# Mutating an antibody Fv against a Pseudomonadaceae iron-sulfur cluster assembly protein

Target, an iron-sulfur cluster assembly protein: MAVPNELARQAETALAEWIDPLLGRDLLSIGAITKLEAFTFRLFVDVELGFPAASHAPLLTRELERHLLTRTQAKAVKVSVSWTVNAVNAGDWLANCGNDSQG

Starting Fv, numbered sequentially along each chain: VH: QVQLVQSGAEVKKPGSSVKVSCKASGGTSSIESISWVRQAPGQGLEWMGWISMKRNGANYAQKFQGRVIITADESSNTAYMELNSLKSEDTAVYYCAKRTRIPDQGGGRSSVYLLNIWGQGTMVTVSS VL: DIVLTQTPLSLPVSLGDQASISCRSSQSSGGLQSRSSIHWYLQKPGQSPKLLIYKVSNRFSGVPDRFSGSGSGTDFTLKISRVEAEDLGVYFCSQDLSWTETTFGAGTKLELK

Folding the sequences together gives this model.
């Protein structure tokens, strides 16, 4: 049986493995994961994106929840996606993700 | 500005238990999570565990698993740490600390969780 | 399990000296590189610890610019360019292994000669 600390470690490994199809990067390396919490067999992940993501968020939520359920011992996963937008951060976000995808 | 206020000093006998409270006040947002850290006299800091108030869950350092119970009352913004089967080596100052996310200036690329707000500490003395 | 080794354990100084404190992590994992989770705290005599430096090199709000942090991999350093009386106390490095676990070094006591 997984203890909460081990589940959090499994989740971090799984997050690093999953490449977002829009961003071409894992969410950990771009700093989009703002919270990761594990309790017994429950796993909670908060994602904050730097661009308006209303159209991408459902895909991200569904695929990441499925990935975490498959790759960890979690029995319940809740992924919550939000975003912030400002002129400085939005430009940097998109440029960095696009450049890394092409590289 | 959030402040963490802890319950007062306690003197306990070996084999008994202690319950230390940590009340958050002075902020407008509820506390999301609290860590507990202790410090024996003349020694370093030792992490004991933490609680998420919104997720209704606690995690413990392996050393304290089975002896420590961390709980919270969301309505009063108060966390509690109970340590059972006290021994003389449990004599220490017990701190609560708020975990806080600190965004990087200029659109940082990573989440940072810090222990940036600490309670004043609660001295627990275990002596026969 | 991560062990943080601080050196020296005691650092006697005169006011105005430069000071350098080292923190070595027993583990150089990809998780550490992706998140840069080394932080520094100061505990002044009779007080609770206070955050100084987060993510290796970022000064927390209100921390004077005479404090600087550096390092990578397993080796990290806190420097004080000109020690003042208010800087005396015990310095702890810390590291997060998972999003909730925290480990502390044993501390370095900065004290007057």
């Amino acid at each position: 049986m997984a203890v909460p600390n081990e589940l959090a470690r499994q989740a971090e490994t799984a997050l690093a493995e999953w490449i977002d199809p829009l961003l071409g990067r894992d969410l950990l390396s771009i700093g989009a994961i703002t919270k990761l919490e594990a309790f017994t067999f429950r796993l909670f992940v908060d994602v904050e994106l730097g661009f308006p993501a209303a159209s991408h968020a459902p895909l991200l939520t569904r695929e990441l929840e499925r990935h975490l359920l498959t790759r960890t011992q979690a029995k319940a996963v809740k992924v919550s996606v939000s975003w912030t937008v400002n002129a400085v951060n939005a430009g940097d976000w998109l440029a960095n993700c696009g450049n890394d995808s092409q590289g | 500005q959030v402040q963490l206020v802890q319950s007062g000093a306690e003197v306990k006998k070996p084999g008994s238990s202690v319950k230390v409270s940590c009340k958050a006040s002075g902020g407008t947002s509820s506390i999301e999570s609290i860590s507990w850290v202790r410090q024996a006299p003349g020694q370093g800091l030792e992490w004991m565990g933490w609680i998420s108030m919104k997720r209704n869950g606690a995690n413990y350092a392996q050393k304290f698993q089975g002896r420590v119970i961390i709980t919270a009352d969301e309505s009063s913004n108060t966390a509690y740490m109970e340590l059972n089967s006290l021994k003389s080596e449990d004599t220490a100052v017990y701190y609560c600390a708020k975990r806080t996310r600190i965004p990087d200036q200029g659109g940082g690329r990573s989440s940072v969780y810090l222990l940036n707000i600490w309670g004043q500490g609660t001295m627990v003395t275990v002596s026969s | 399990d991560i062990v943080l080794t601080q050196t020296p354990l005691s650092l006697p100084v005169s006011l105005g000296d430069q000071a350098s404190i080292s923190c070595r992590s027993s583990q150089s994992s990809g998780g550490l590189q992706s998140r840069s989770s080394i932080h520094w705290y100061l505990q002044k005599p009779g007080q609770s610890p206070k955050l100084l430096i987060y993510k290796v090199s970022n000064r927390f709000s209100g921390v004077p610019d005479r404090f600087s942090g550096s390092g990578s991999g397993t080796d990290f350093t806190l420097k004080i360019s000109r020690v003042e009386a208010e800087d005396l106390g015990v310095y702890f490095c810390s590291q997060d292994l998972s999003w909730t676990e925290t480990t502390f070094g044993a501390g370095t006591k900065l004290e007057l000669k």

All structures and binding outcomes here are computed predictions, not measurements.

## Trial 1: VH R55L + VL T100A

Carrying VH R55L + VL T100A, the Fv is predicted to greatly underperform its parent, the starting design. In CDR-H2, R55 forms a salt bridge with target E37 and rests against target F39 and F44, while T100 in CDR-L3 only grazes the target. The variant has no reliable pose. Losing the charge is a plausible cause, though the mutations are not separated.

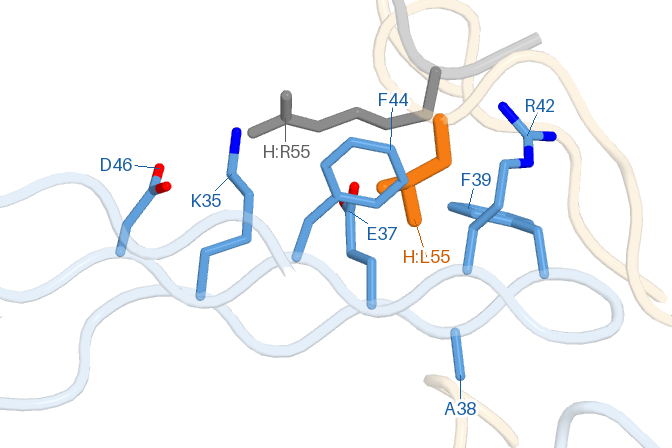
VH R55L near target E37, F39 and F44, with the old side chain gray, the new one orange and target residues blue. In every panel, a dashed line is a polar contact in that particular model; the text follows the consensus of the predictions, so the two can differ.

## Trial 2: VH R55F

Relative to the parent, VH R55F makes the predicted interaction far weaker. Phenylalanine could in principle stack with target F39 and F44, but it cannot pair with target E37, and no dependable pose emerges. This position probably needs charge as well as packing.

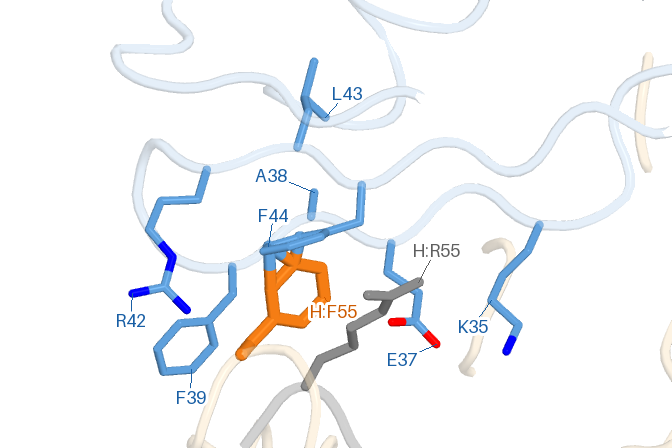
VH R55F near target E37, F39 and F44.

## Trial 3: VH A58L + VH S110R

VH A58L + VH S110R appears highly detrimental to predicted binding. A58 in CDR-H2 skims target F39, and S110 in CDR-H3 skims target G31. Both replacements add bulk, and either could explain why the pose becomes uncertain.

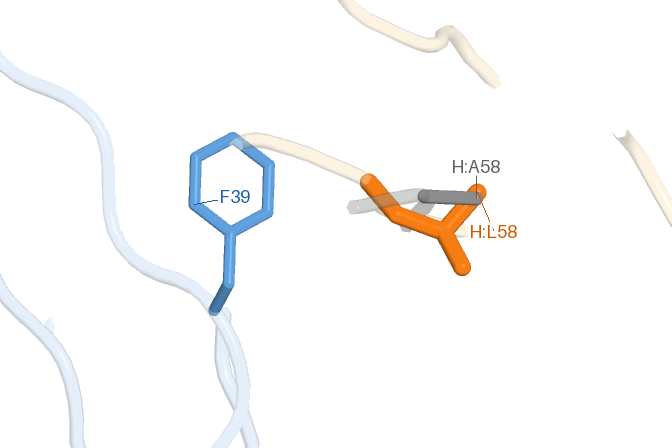
VH A58L beside target F39, overlaid on the parent's pose.

## Trial 4: VL L97A

Once VL L97A is introduced, the modelled interaction persists about unaltered, and the parent is kept. L97 in CDR-L3 only brushes target R9, and alanine makes no lasting contact. As the pose shifts, VL S98 gains a hydrogen bond to target R9 and VH R101 stops packing against target T34. The leucine seems dispensable.

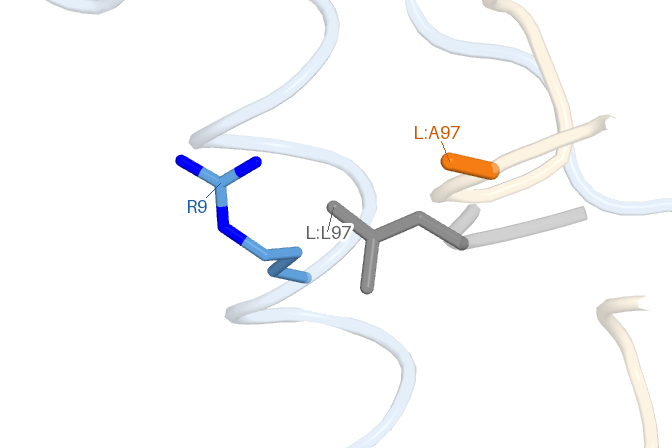
VL L97A beside target R9.

## Trial 5: VH R55T + VH Y113D

With VH R55T + VH Y113D, the Fv is predicted to bind far more loosely. Threonine gives up R55's salt bridge with target E37, while aspartate replaces a CDR-H3 tyrosine that hydrogen-bonds to the backbone of target T34. No trustworthy pose remains, and either change could be responsible.

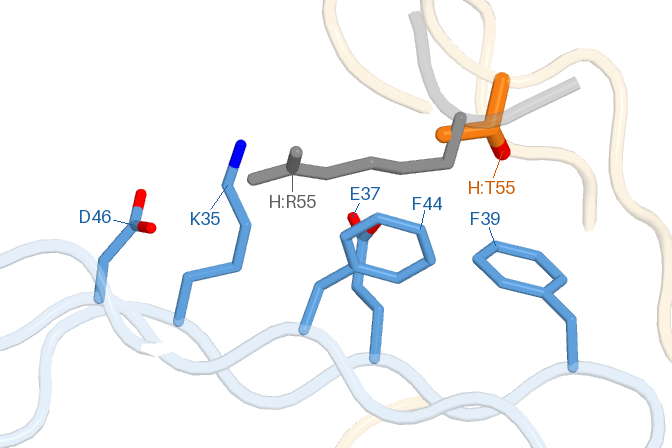
VH R55T near target E37, F39 and F44.

## Trial 6: VH N59F + VL W99V

VH N59F + VL W99V produces much weaker predicted binding. N59 in CDR-H2 lies against target P4 and hydrogen-bonds to the backbone of target A38. W99 in CDR-L3 covers target L28, I33, K35 and L36. Phenylalanine lacks the polar amide and valine the broad ring, so both may contribute to the unresolved pose.

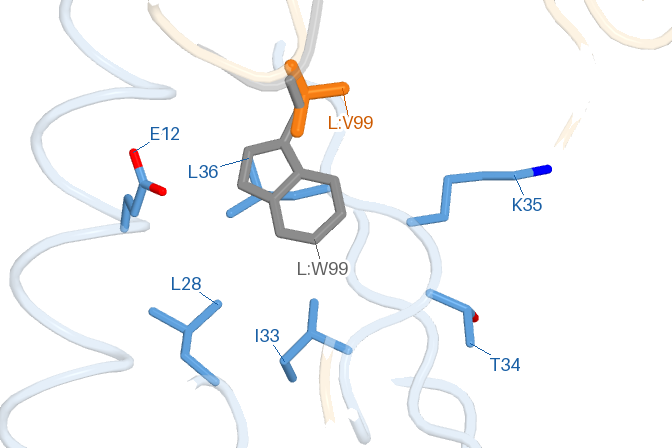
VL W99V near target L28, I33, K35 and L36, overlaid on the parent's pose.

## Trial 7: VH S52Y

The Fv carrying VH S52Y is predicted to fall far short of the parent. This small CDR-H2 serine sits against target F39, whereas the tyrosine variant cannot be placed reliably. There is probably too little room for another ring.

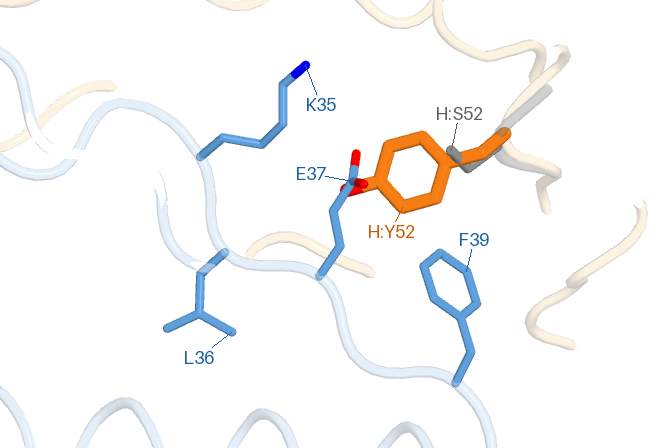
VH S52Y near target E37 and F39, overlaid on the parent's pose.

## Trial 8: VL E101P

Compared with the parent, VL E101P greatly weakens the modelled interaction. E101 in CDR-L3 touches and hydrogen-bonds to target N5. Proline has no polar side chain and restricts the backbone, and either feature might explain the lack of a credible pose.

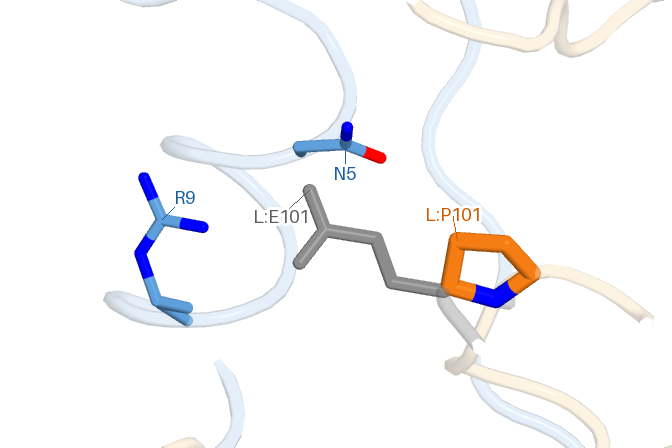
VL E101P near target N5 and R9.

## Trial 9: VH A58L

Alone, VH A58L appears very harmful to predicted binding. Alanine's light contact with target F39 gives way to an uncertain pose, perhaps because leucine crowds CDR-H2. This mutation could account for trial 3, leaving the effect of VH S110R unknown.

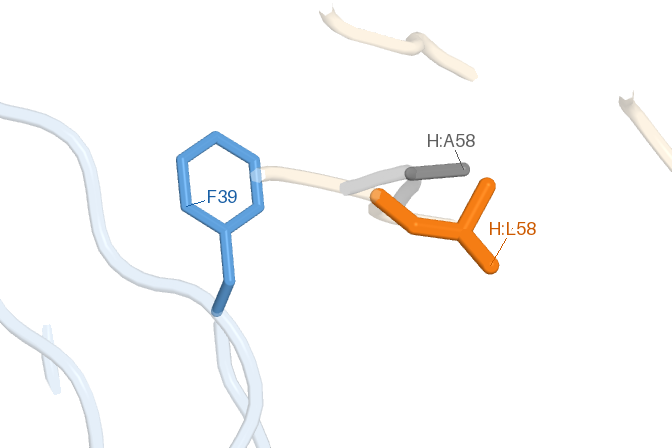
VH A58L beside target F39, overlaid on the parent's pose.

## Trial 10: VL W99R

Once VL W99R is introduced, the predicted interaction weakens. The tryptophan's packing against target L28, I33, K35 and L36 is replaced by no dependable arrangement. Arginine likely suits this largely nonpolar patch poorly and may be repelled by target K35.

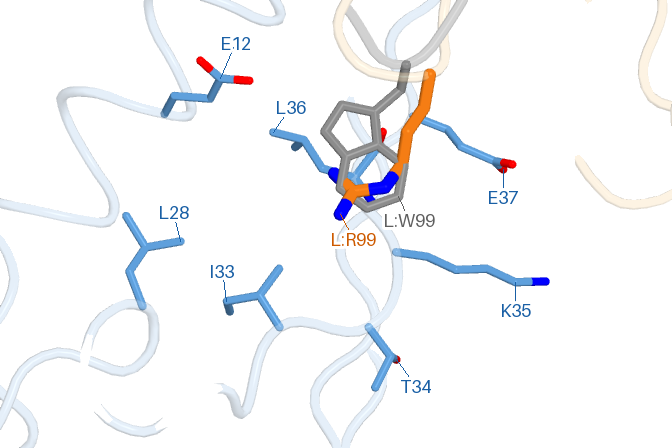
VL W99R near target L28, I33, K35 and L36.

## Trial 11: VH S52F + VH N56R

VH S52F + VH N56R yields a far looser predicted binder. Phenylalanine again puts a ring where serine meets target F39, and arginine brings positive charge to a CDR-H2 position that grazes target R42. Crowding, repulsion or both could leave the pose unsettled.

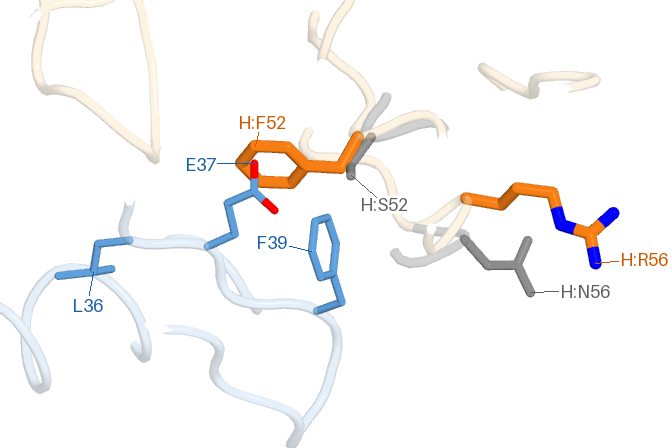
VH S52F + VH N56R, with target L36, E37 and F39, overlaid on the parent's pose.

## Trial 12: VH S52L + VH R109L

The result of VH S52L + VH R109L is much weaker predicted binding. R109 in CDR-H3 only skims target L28 and I30 to A32, while S52 adjoins target F39. The variant finds no reliable pose. This fits a size limit at VH 52, although R109L may share the blame.

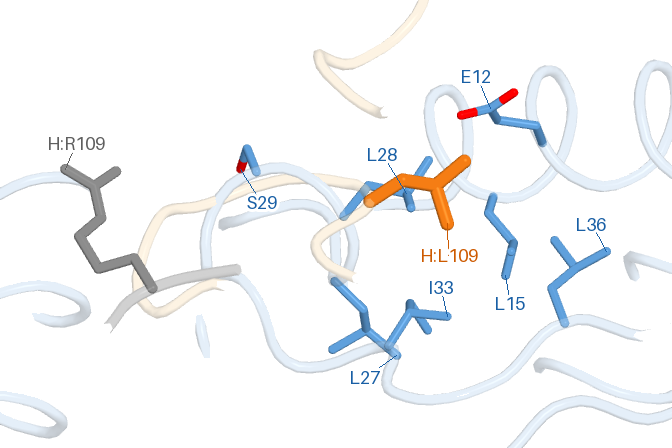
VH R109L near target L28 and I33, overlaid on the parent's pose.

## Trial 13: VH G57L

Carrying VH G57L, the Fv is predicted to outperform the parent. This CDR-H2 glycine makes only glancing contact with target F39 and R42, but leucine nestles against target F39 and F44, plausibly burying nonpolar surface. The pose shifts, bringing VL T100 against target E37 and ending VH S52's packing with target F39. This variant becomes the parent.

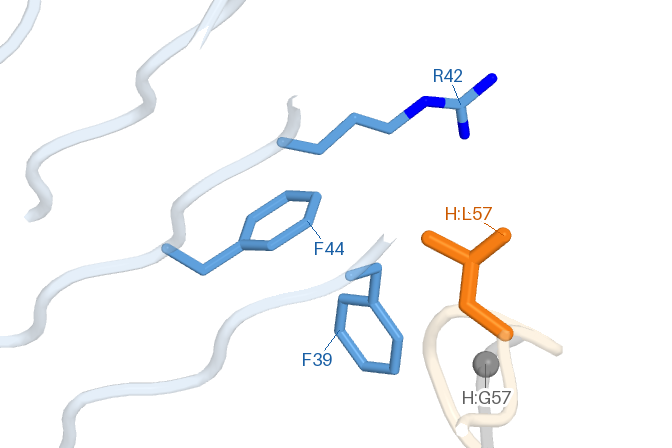
VH G57L near target F39, R42 and F44.

## Trial 14: VH S110G

Relative to the new parent, VH S110G makes the predicted interaction neither stronger nor weaker. Serine has no steady contact here, and glycine merely brushes target G31 and I33. VL S98 loses a hydrogen bond to target N5 at little apparent cost. The mutation is not retained.

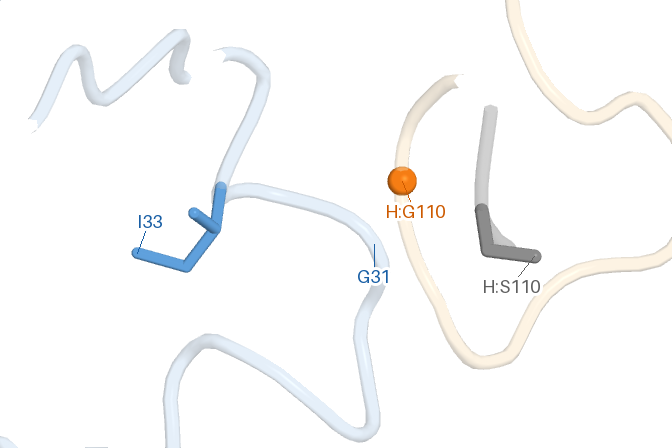
VH S110G near target G31 and I33.

## Trial 15: VH W50N

VH W50N appears inconsequential for predicted binding. The CDR-H2 tryptophan lies against target E37 and F39, while asparagine just reaches E37. Other residues may compensate: VH S52 and N59 gain packing with target F39, and VH R101 forms a salt bridge with target E48. The parent stays unchanged.

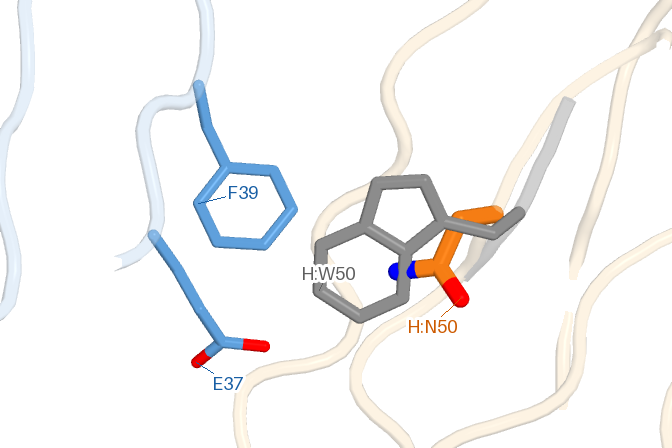
VH W50N near target E37 and F39.

## Trial 16: VH L57G + VH A58S

Once VH L57G + VH A58S is introduced, the predicted interaction strengthens greatly, and both mutations are kept. Restoring glycine gives up leucine's packing with target F39 and F44, and S58, like alanine, only grazes target F39. In the shifted pose, VH K54 and R55 gain salt bridges with target D46, and R55 makes a backbone hydrogen bond with target R42. VL T100 and E101 lose their packing with target E37 and N5, respectively. Serine's own contact does not explain the gain; it may help CDR-H2 settle differently.

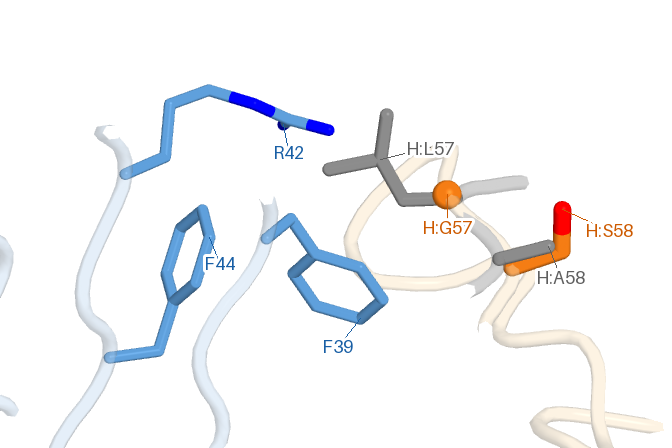
VH L57G + VH A58S near target F39, R42 and F44.

## The final design

The best design comes from trial 16: VH: QVQLVQSGAEVKKPGSSVKVSCKASGGTSSIESISWVRQAPGQGLEWMGWISMKRNGSNYAQKFQGRVIITADESSNTAYMELNSLKSEDTAVYYCAKRTRIPDQGGGRSSVYLLNIWGQGTMVTVSS VL: DIVLTQTPLSLPVSLGDQASISCRSSQSSGGLQSRSSIHWYLQKPGQSPKLLIYKVSNRFSGVPDRFSGSGSGTDFTLKISRVEAEDLGVYFCSQDLSWTETTFGAGTKLELK

With VH G57 restored, it differs from the start only by VH A58S, so that mutation accounts for its far better predicted binding. The modelled interface carries moderate confidence.

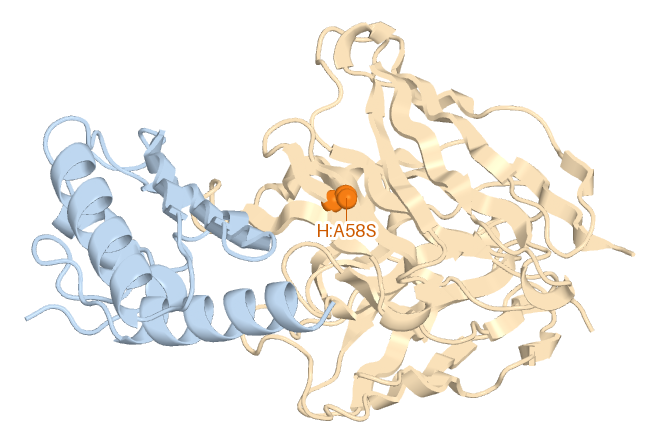
The final complex, with the target pale blue, the Fv pale orange and VH A58S as orange spheres.

## What this target wants

The predictions favor positive side chains facing the target's acidic strand residues: VH R55 at E37 and D46, VH K54 at D46 and VH R101 at E48. Arginine suits VH 55 because it also packs against target F39 and F44. They likewise favor a broad aromatic at VL 99, covering target L28 and I33 to L36.

Polar side chains at VH N59 and VL S34 add hydrogen bonds to the backbone of target A38 and to target E12, though neither position is tested alone.

Near target F39, the predictions favor small residues at VH 52 and VH 58, with serine at both. Leucine helps at VH 57 alongside A58, but is untested with S58. VH W50, VH S110 and VL L97 each tolerate the smaller replacement tried. The changes to avoid are bulk at VH 52 or 58, loss of charge at VH 55, arginine at VL 99 and proline at VL 101.